# Mutating a minibinder against a Streptomycetaceae anti-sigma factor antagonist

The target is an anti-sigma factor antagonist from Streptomycetaceae.

Target sequence: MPEYALTIEVRTRPVGVTVVALAGELDHHTAPRLHRAVERTAEDLPLVLDLTRLGFCDSVGVAELLFAFRRTRAAGTSLALAGTSPDLGRLLAMAGVDGLLPSHDTVDAAVGALHRGG

Starting minibinder sequence: SEHEERYRRREENREIFAPYLQQIVKLLQRLEELDEQLAEAEGDEERRAELREEIRETEEELREVFRELVPHARRLDQ

Co-folded model of the target and the binder:
Amino acid sequence: MPEYALTIEVRTRPVGVTVVALAGELDHHTAPRLHRAVERTAEDLPLVLDLTRLGFCDSVGVAELLFAFRRTRAAGTSLALAGTSPDLGRLLAMAGVDGLLPSHDTVDAAVGALHRGG
Amino acid sequence: SEHEERYRRREENREIFAPYLQQIVKLLQRLEELDEQLAEAEGDEERRAELREEIRETEEELREVFRELVPHARRLDQ
């Protein structure tokens, strides 16, 4: 699996939330790319990981989601997932981490949840 | 098929990677507990300093697990 099996797009929404959109496969070949992309985002903004176009995620992929979560908590901000597939949702529940990675059906819902009137 | 191959690989890798994921989860749960204790220790500089050191040590353990995971995963892909 070449490292280009994952496409990453980063956009900062006007309301001050970063959206990192993933398409393709998140596994041991591609996880380092996500790791570096998240490290380049602004630490002081909430982070949405948009998984709506993610076709595959294994345990290494889940580990990368958790590292992104820890980064946001360490910086005093928050993380949400958008568009988690049923298979990924089951993997997160089996790992006991679905409470750490709140998920929303859409990017707009996740952004709204992280952005508070203010 | 492509879907069947991906499913089989996920199942084979699950057993190998499960201990690493379990360790990561434990470390994150500990960090959440330490973060809560740090917030509760507002105004107690000695306690906060102790908690920050425990947080730093736990985060280093977390990074070590990741450093072990990536090389291990590359070996299995061969």

All structures and binding effects here are computed by a model, and none is measured.

## Round 1: Leu31

The starting design is the first reference, meaning the best design so far. The mutation is leucine 31 to threonine, in binder helix 1, where the leucine rests against target Arg70. The predicted interface is likely on a par with the reference, so leucine stays. Thr31 still touches that arginine and adds a hydrogen bond to it, which may make up for its smaller nonpolar surface.

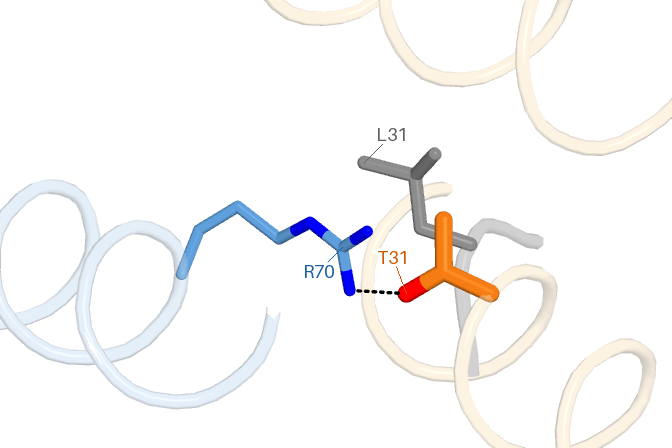
Leucine 31 to threonine beside target Arg70, with the old side chain gray, the new one orange and the target blue. Here and below, any dashes link polar atoms that lie close in one sampled model; the text counts only contacts that most of the models share.

## Round 2: Leu31

Leucine 31 to glycine removes the side chain lying against target Arg70. The computed effect on binding, judged against the reference, is a reduction. The model cannot place this variant reliably. Glycine offers nothing to pack with and tends to loosen helices, and either could contribute.

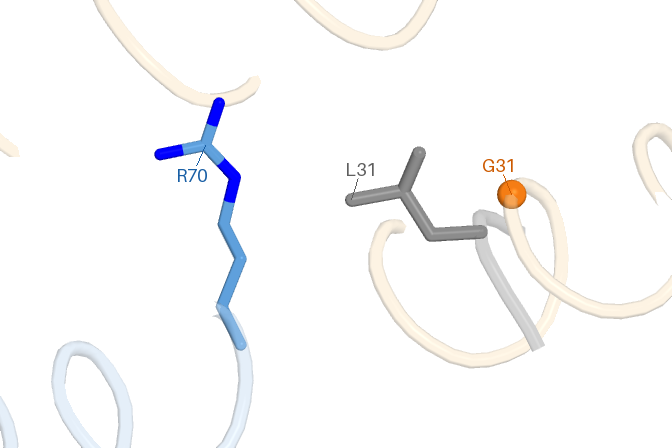
Leucine 31 to glycine, with target Arg70.

## Round 3: Ala73

Alanine 73 to valine enlarges a helix 2 residue that touches target His28. The model says this weakens the interface. No dependable pose emerges, so contacts cannot explain the result, though valine is generally less comfortable in a helix than alanine.

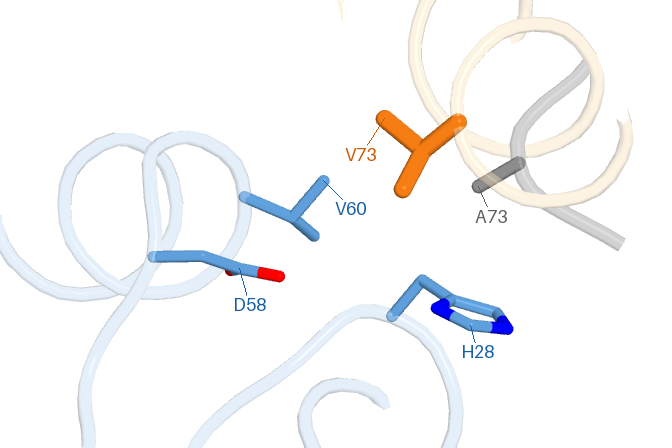
Alanine 73 to valine, with target His28, Asp58 and Val60.

## Round 4: Leu31

Leucine 31 to tryptophan puts a large ring system where leucine meets target Arg70. The variant is expected to bind less tightly than the reference, and its placement is uncertain. With threonine tolerated and both glycine and tryptophan disfavored, this position seems to suit a medium-sized side chain.

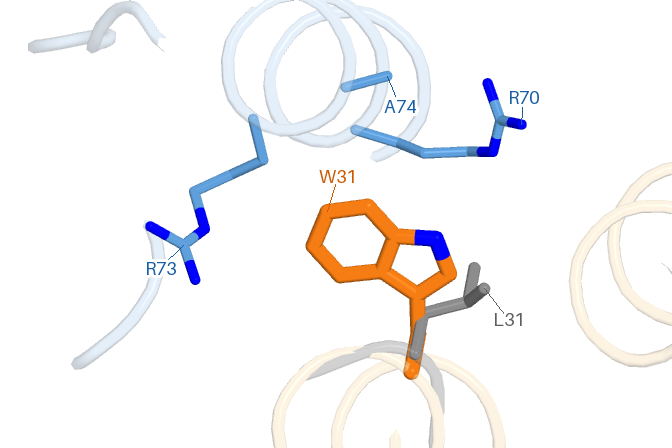
Leucine 31 to tryptophan, with target Arg70, Arg73 and Ala74.

## Round 5: Val25

Valine 25 to tyrosine changes a helix 1 residue that sits against target Val97. Taken on its own, the mutation appears to disfavor predicted binding. There is no trustworthy pose to inspect, but a long ring with a polar tip may fit poorly where two compact aliphatic side chains meet.

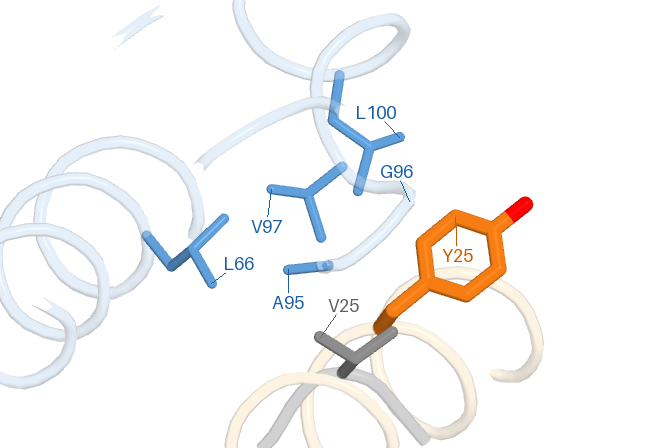
Valine 25 to tyrosine, with target Leu66, Ala95, Gly96, Val97 and Leu100.

## Round 6: Leu69

Leucine 69 to aspartate places a charge in helix 2, where the leucine contacts target Val60. The predicted interface is likely far better than that of the reference, and this variant takes over.

Asp69 itself has no lasting target contact. The binder shifts, so that its Phe17 meets target Met94 and its Tyr20 touches and hydrogen bonds to target Ser59. Meanwhile binder Arg10 leaves target Phe56, binder Ala73 leaves target His28, and binder Asp77 loses its hydrogen bond to target His29. The gain probably comes from the new overall placement.

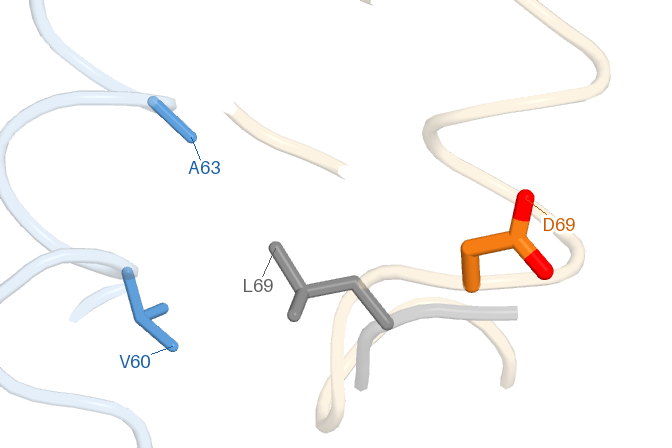
Leucine 69 to aspartate, with target Val60 and Ala63.

## Round 7: Glu59

Glutamate 59 to tryptophan replaces a helix 2 residue that forms a salt bridge with target Arg70. The computed effect on binding is a large reduction from the reference. The model settles on no reliable arrangement. Tryptophan cannot make the salt bridge and is much bulkier, and this round cannot separate the two effects.

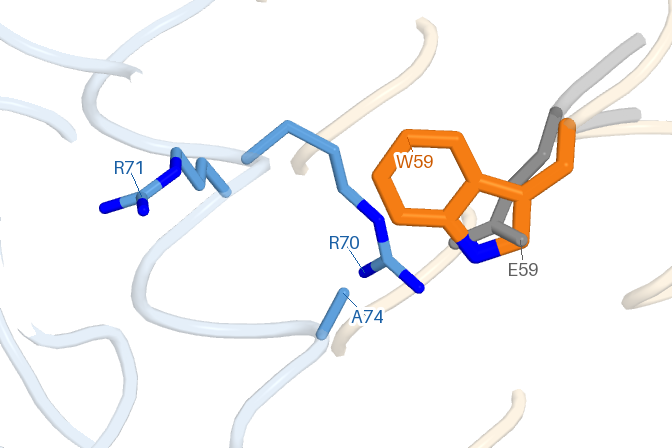
Glutamate 59 to tryptophan, overlaid on the earlier design's pose, with target Arg70, Arg71 and Ala74.

## Round 8: Arg9, Leu28 and Gln29

Helix 1 takes three mutations: arginine 9 to leucine, leucine 28 to methionine and glutamine 29 to lysine. Arg9 has no regular partner, Leu28 sits among target Leu66, Phe69, Arg70 and Leu100, and Gln29 grazes target Gly96. The model says the combination weakens the interface.

Leu9 remains unengaged, Met28 contacts target Leu66, Phe67 and Arg70, and Lys29 hydrogen bonds to the backbone of target Gly96. The pose moves, and binder Tyr20 loses target Ser59. That loss and the altered fit at position 28 may outweigh the new bond, but no single mutation can be blamed.

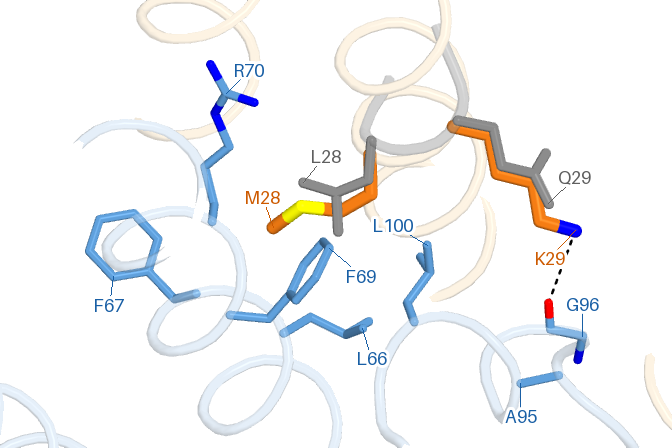
Leucine 28 to methionine and glutamine 29 to lysine, with target residues including Leu66, Phe67, Arg70 and Gly96.

## Round 9: His72

Histidine 72 to serine shrinks a helix 2 residue that lies against target Ala31 and Pro32. The variant is expected to bind far less tightly than the reference. Ser72 only brushes target His28. In the shifted pose, binder Arg6 and Arg10 gain salt bridges to target Glu25, while binder Phe17 leaves target Met94. The histidine ring may help hold the reference orientation, and the new charge pairs apparently do not compensate.

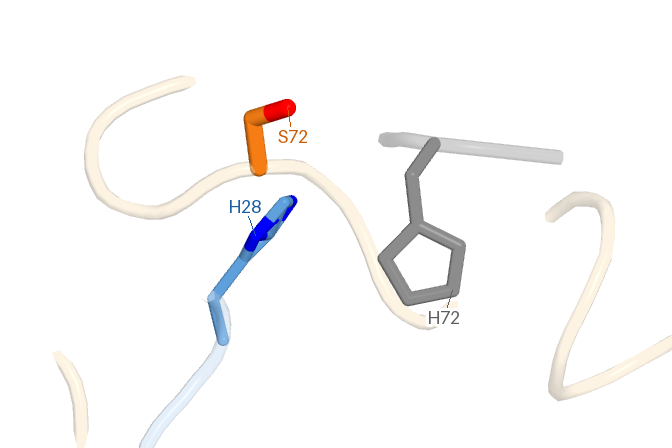
Histidine 72 to serine near target His28, with the old binder overlaid on the new pose.

## Round 10: Ile16

Isoleucine 16 to methionine alters a helix 1 residue touching target Val62 and Leu91. Taken on its own, it appears neutral for predicted binding, so isoleucine stays. Met16 makes only a glancing contact with target Leu91, which suggests that snug packing here is not essential.

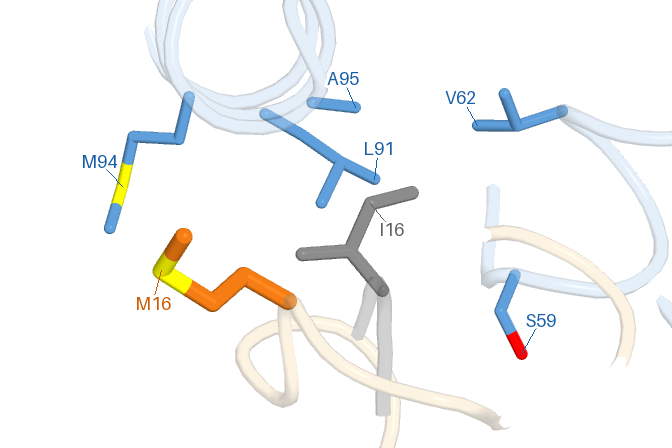
Isoleucine 16 to methionine, with target Ser59, Val62, Leu91, Met94 and Ala95.

## Round 11: His72

Histidine 72 to alanine leaves a methyl group in place of the ring that meets target Ala31 and Pro32. The predicted interface is likely far worse than that of the reference. Ala72 makes no consistent contact, the pose changes, and binder Val70 comes off target Val60. Since alanine suits helices well, the missing ring is the likelier explanation for both this result and the serine one.

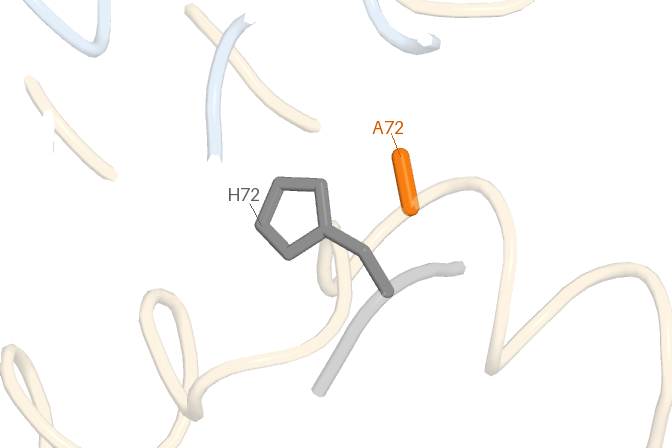
Histidine 72 to alanine, with the old binder overlaid on the new pose and no target residue near enough to draw.

## Round 12: Ile16

Isoleucine 16 to lysine introduces a charge where the binder touches target Val62 and Leu91. Judged against the reference, the computed effect on binding is a reduction. Lys16 finds no stable partner, and the binder moves. Its Arg6 and Arg10 reach target Phe56, but its Phe17 and Tyr20 lose target Met94 and Ser59, respectively. Given that methionine is tolerated, the problem is plausibly charge beside a nonpolar patch.

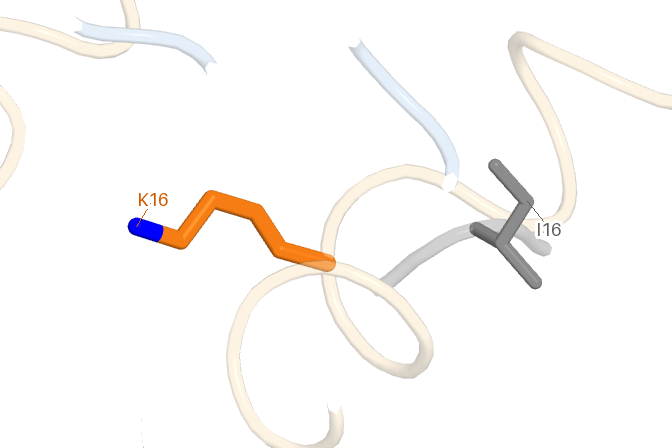
Isoleucine 16 to lysine, with the old binder overlaid on the new pose and no target residue within drawing range.

## Round 13: Glu32

Glutamate 32 to serine shortens a helix 1 residue that leans on target Phe69 and forms a salt bridge with target Arg73. The model says this greatly weakens the interface. It offers no firm pose, but serine presumably lacks both the reach and the charge to replace those interactions.

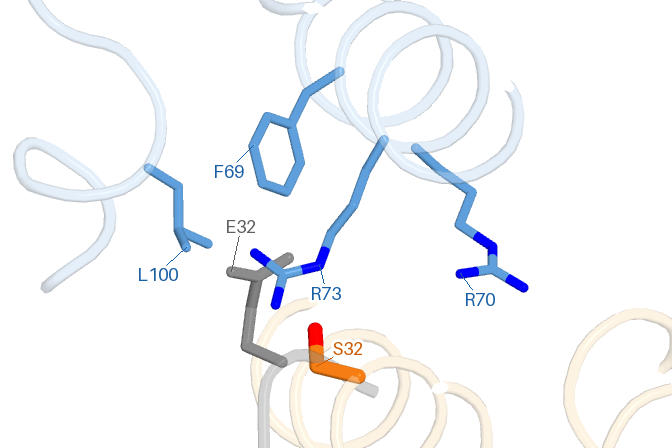
Glutamate 32 to serine, with target Phe69, Arg70, Arg73 and Leu100.

## Round 14: Glu11, Phe17 and Ile24

This round combines glutamate 11 to leucine, phenylalanine 17 to aspartate and isoleucine 24 to methionine, all in helix 1. Glu11 has no persistent contact, Phe17 touches target Met94, and Ile24 touches target Leu66. The variant is expected to bind more tightly than the reference, and all three mutations carry forward.

Leu11 now lies against target Phe56 and Asp58, Asp17 skims target Ser59, and Met24 spans target Ala63, Leu66 and Phe67. As the pose adjusts, binder Leu21 reaches target Ala95 and binder Arg10 regains target Phe56. Broader nonpolar packing is a reasonable explanation, although the individual contributions are not isolated.

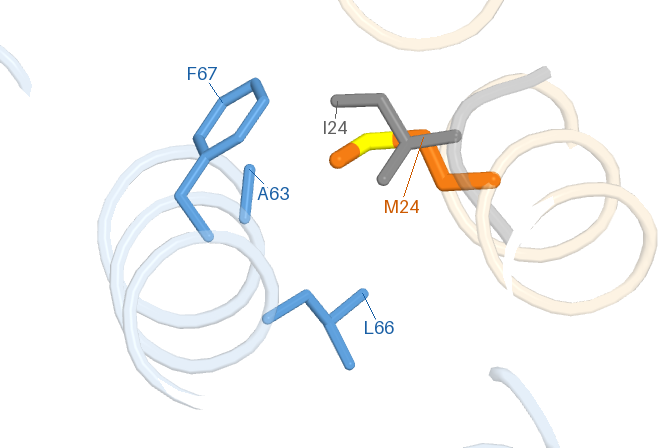
Isoleucine 24 to methionine, with target Ala63, Leu66 and Phe67.

## Round 15: Leu28

Leucine 28 to valine shortens the helix 1 side chain nestled among target Leu66, Phe69, Arg70 and Leu100. Taken on its own, it appears to strongly disfavor predicted binding. Val28 keeps target Phe69 and Arg70 but reaches neither leucine. Binder Tyr20 also loses its hydrogen bonds to the target backbone at Ser59 and Val60. Valine is probably too short for this hydrophobic site, and a new salt bridge from binder Glu32 to target Arg70 does not rescue it.

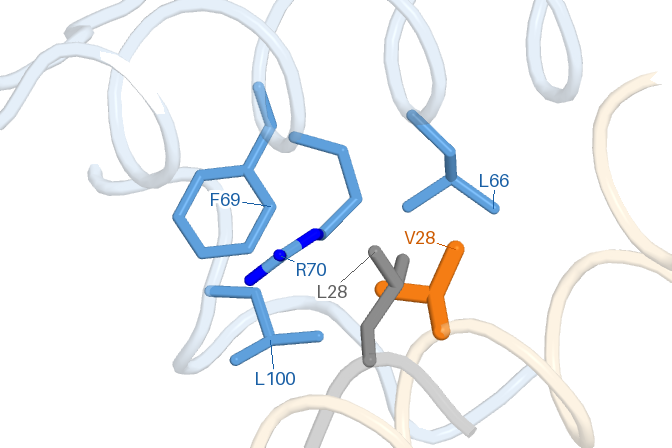
Leucine 28 to valine, with target Leu66, Phe69, Arg70 and Leu100.

## Round 16: Asp69

Aspartate 69 to leucine restores the starting residue in helix 2, where the aspartate has no lasting target contact. The predicted interface is likely far better than that of the reference, and the variant becomes the new reference.

Leu69 rests on target Ser59 and Val60. The binder repositions, and its Tyr20 gives up its bonds to those residues, while its Arg14 gains target Phe56, Leu91 and the Cys57 backbone. Round 6 strongly favors the opposite swap, and the two backgrounds differ only by the round 14 mutations. The preference at position 69 therefore seems to depend on how helix 1 can sit on the target.

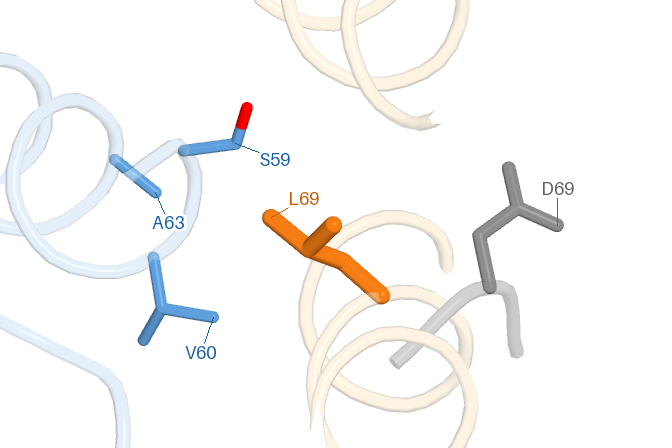
Aspartate 69 to leucine, with target Ser59, Val60 and Ala63.

## Round 17: Ala18, Glu59 and Ala73

The mutations are alanine 18 to leucine in helix 1, plus glutamate 59 to lysine and alanine 73 to threonine in helix 2. Ala18 touches target Met94, Glu59 pairs with target Arg70, and Ala73 lightly contacts target His28 and Val60. The computed effect on binding is about neutral, so the reference stands.

Leu18 covers target Met94 and Ala95, Thr73 sits more firmly on target His28 and Val60, and Lys59 loses the salt bridge. Added packing may offset that loss. Alternatively, the bridge may be dispensable, with tryptophan's bulk causing much of the drop in round 7.

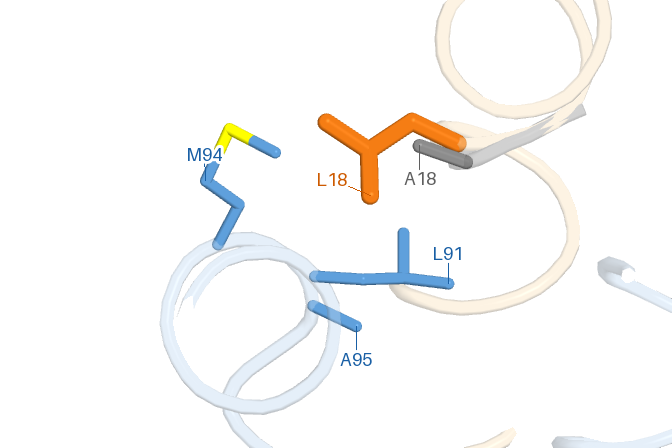
Alanine 18 to leucine, with target Leu91, Met94 and Ala95.

## Round 18: Met24

Methionine 24 to asparagine puts a short amide in helix 1, where the methionine currently meets target Ala63 and Phe67. The model says this greatly weakens the interface. Asn24 hardly reaches target Ala63, and binder Glu15 and Ala18 both lose target Met94. This nonpolar surface likely needs a longer, greasier side chain, and it offers an amide little in return for shedding water.

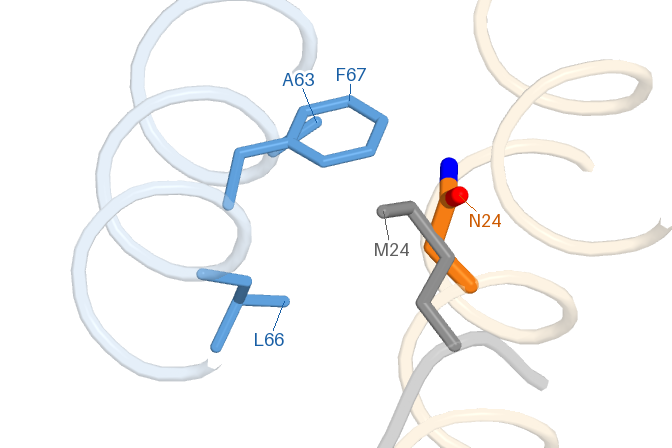
Methionine 24 to asparagine, with target Ala63, Leu66 and Phe67.

## Round 19: Arg14

Arginine 14 to asparagine changes a helix 1 residue that contacts target Phe56, Asp58 and Leu91 and forms a salt bridge with target Asp87. The arginine also hydrogen bonds to the target's Cys57 backbone and, through its own backbone, to target Ser59. The variant is expected to bind more tightly than the reference, and it is kept.

Asn14 hydrogen bonds to the target backbone at both Cys57 and Ser59 and still touches target Asp58 and Leu91. The salt bridge is gone, but binder Tyr7 and Leu11 now meet target Asp87. A compact amide, able to donate and accept hydrogen bonds, probably suits this stretch of backbone while leaving its neighbors room to approach.

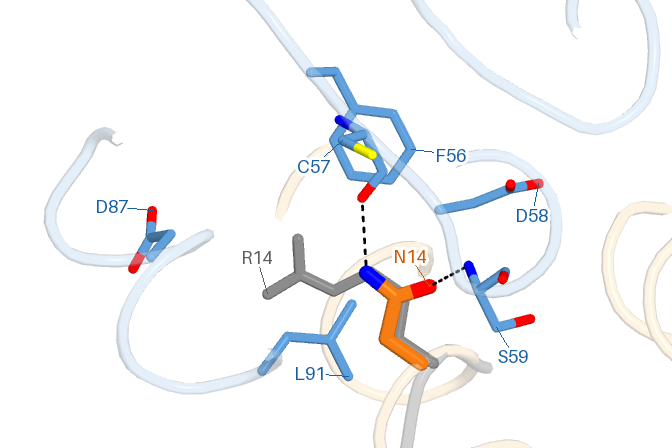
Arginine 14 to asparagine, with target Phe56, Cys57, Asp58, Ser59, Asp87 and Leu91.

## The best design and what this target wants

The round 19 variant is the best overall, with a confidently modelled interface and far better predicted binding than the start. It carries glutamate 11 to leucine, arginine 14 to asparagine, phenylalanine 17 to aspartate and isoleucine 24 to methionine.

Final minibinder sequence: SEHEERYRRRLENNEIDAPYLQQMVKLLQRLEELDEQLAEAEGDEERRAELREEIRETEEELREVFRELVPHARRLDQ

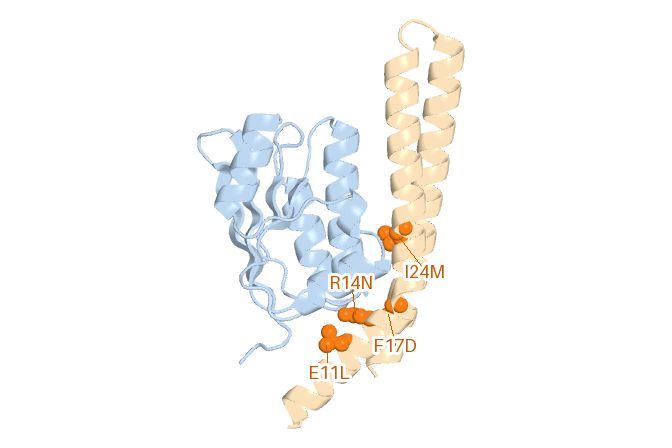
The final complex, with the target pale blue, the binder pale orange and side chains that differ from the start as orange spheres.

The predictions favor a hydrophobic stripe along binder helix 1. Leu28 should reach target Leu66 and Leu100, Met24 should cover target Ala63 and Phe67, and a compact Val25 should meet target Val97. Binder Leu21 and, on helix 2, Leu62 and Phe66 extend that surface in the model, though none is varied here. With the final helix 1, binder position 69 favors leucine against target Ser59 and Val60.

The favored design flanks this core with polar contacts. At one end, binder Asn14 bonds to the target backbone at Cys57 and Ser59, and binder Arg10 pairs with target Glu25 and Asp27. At the other, binder Glu32 pairs with target Arg73, while binder Asp35, Glu59 and a medium-sized residue at 31 surround target Arg70.

On the binder, the predictions argue against shortening Leu28 or Glu32, a short polar residue at 24, glycine at 31, valine at 73, and large aromatics at 25, 31 or 59. They also disfavor lysine at 16 and small residues at 72, but those results come from an earlier pose, and neither position is in the final interface. As position 69 shows, such preferences are worth rechecking whenever the binder shifts.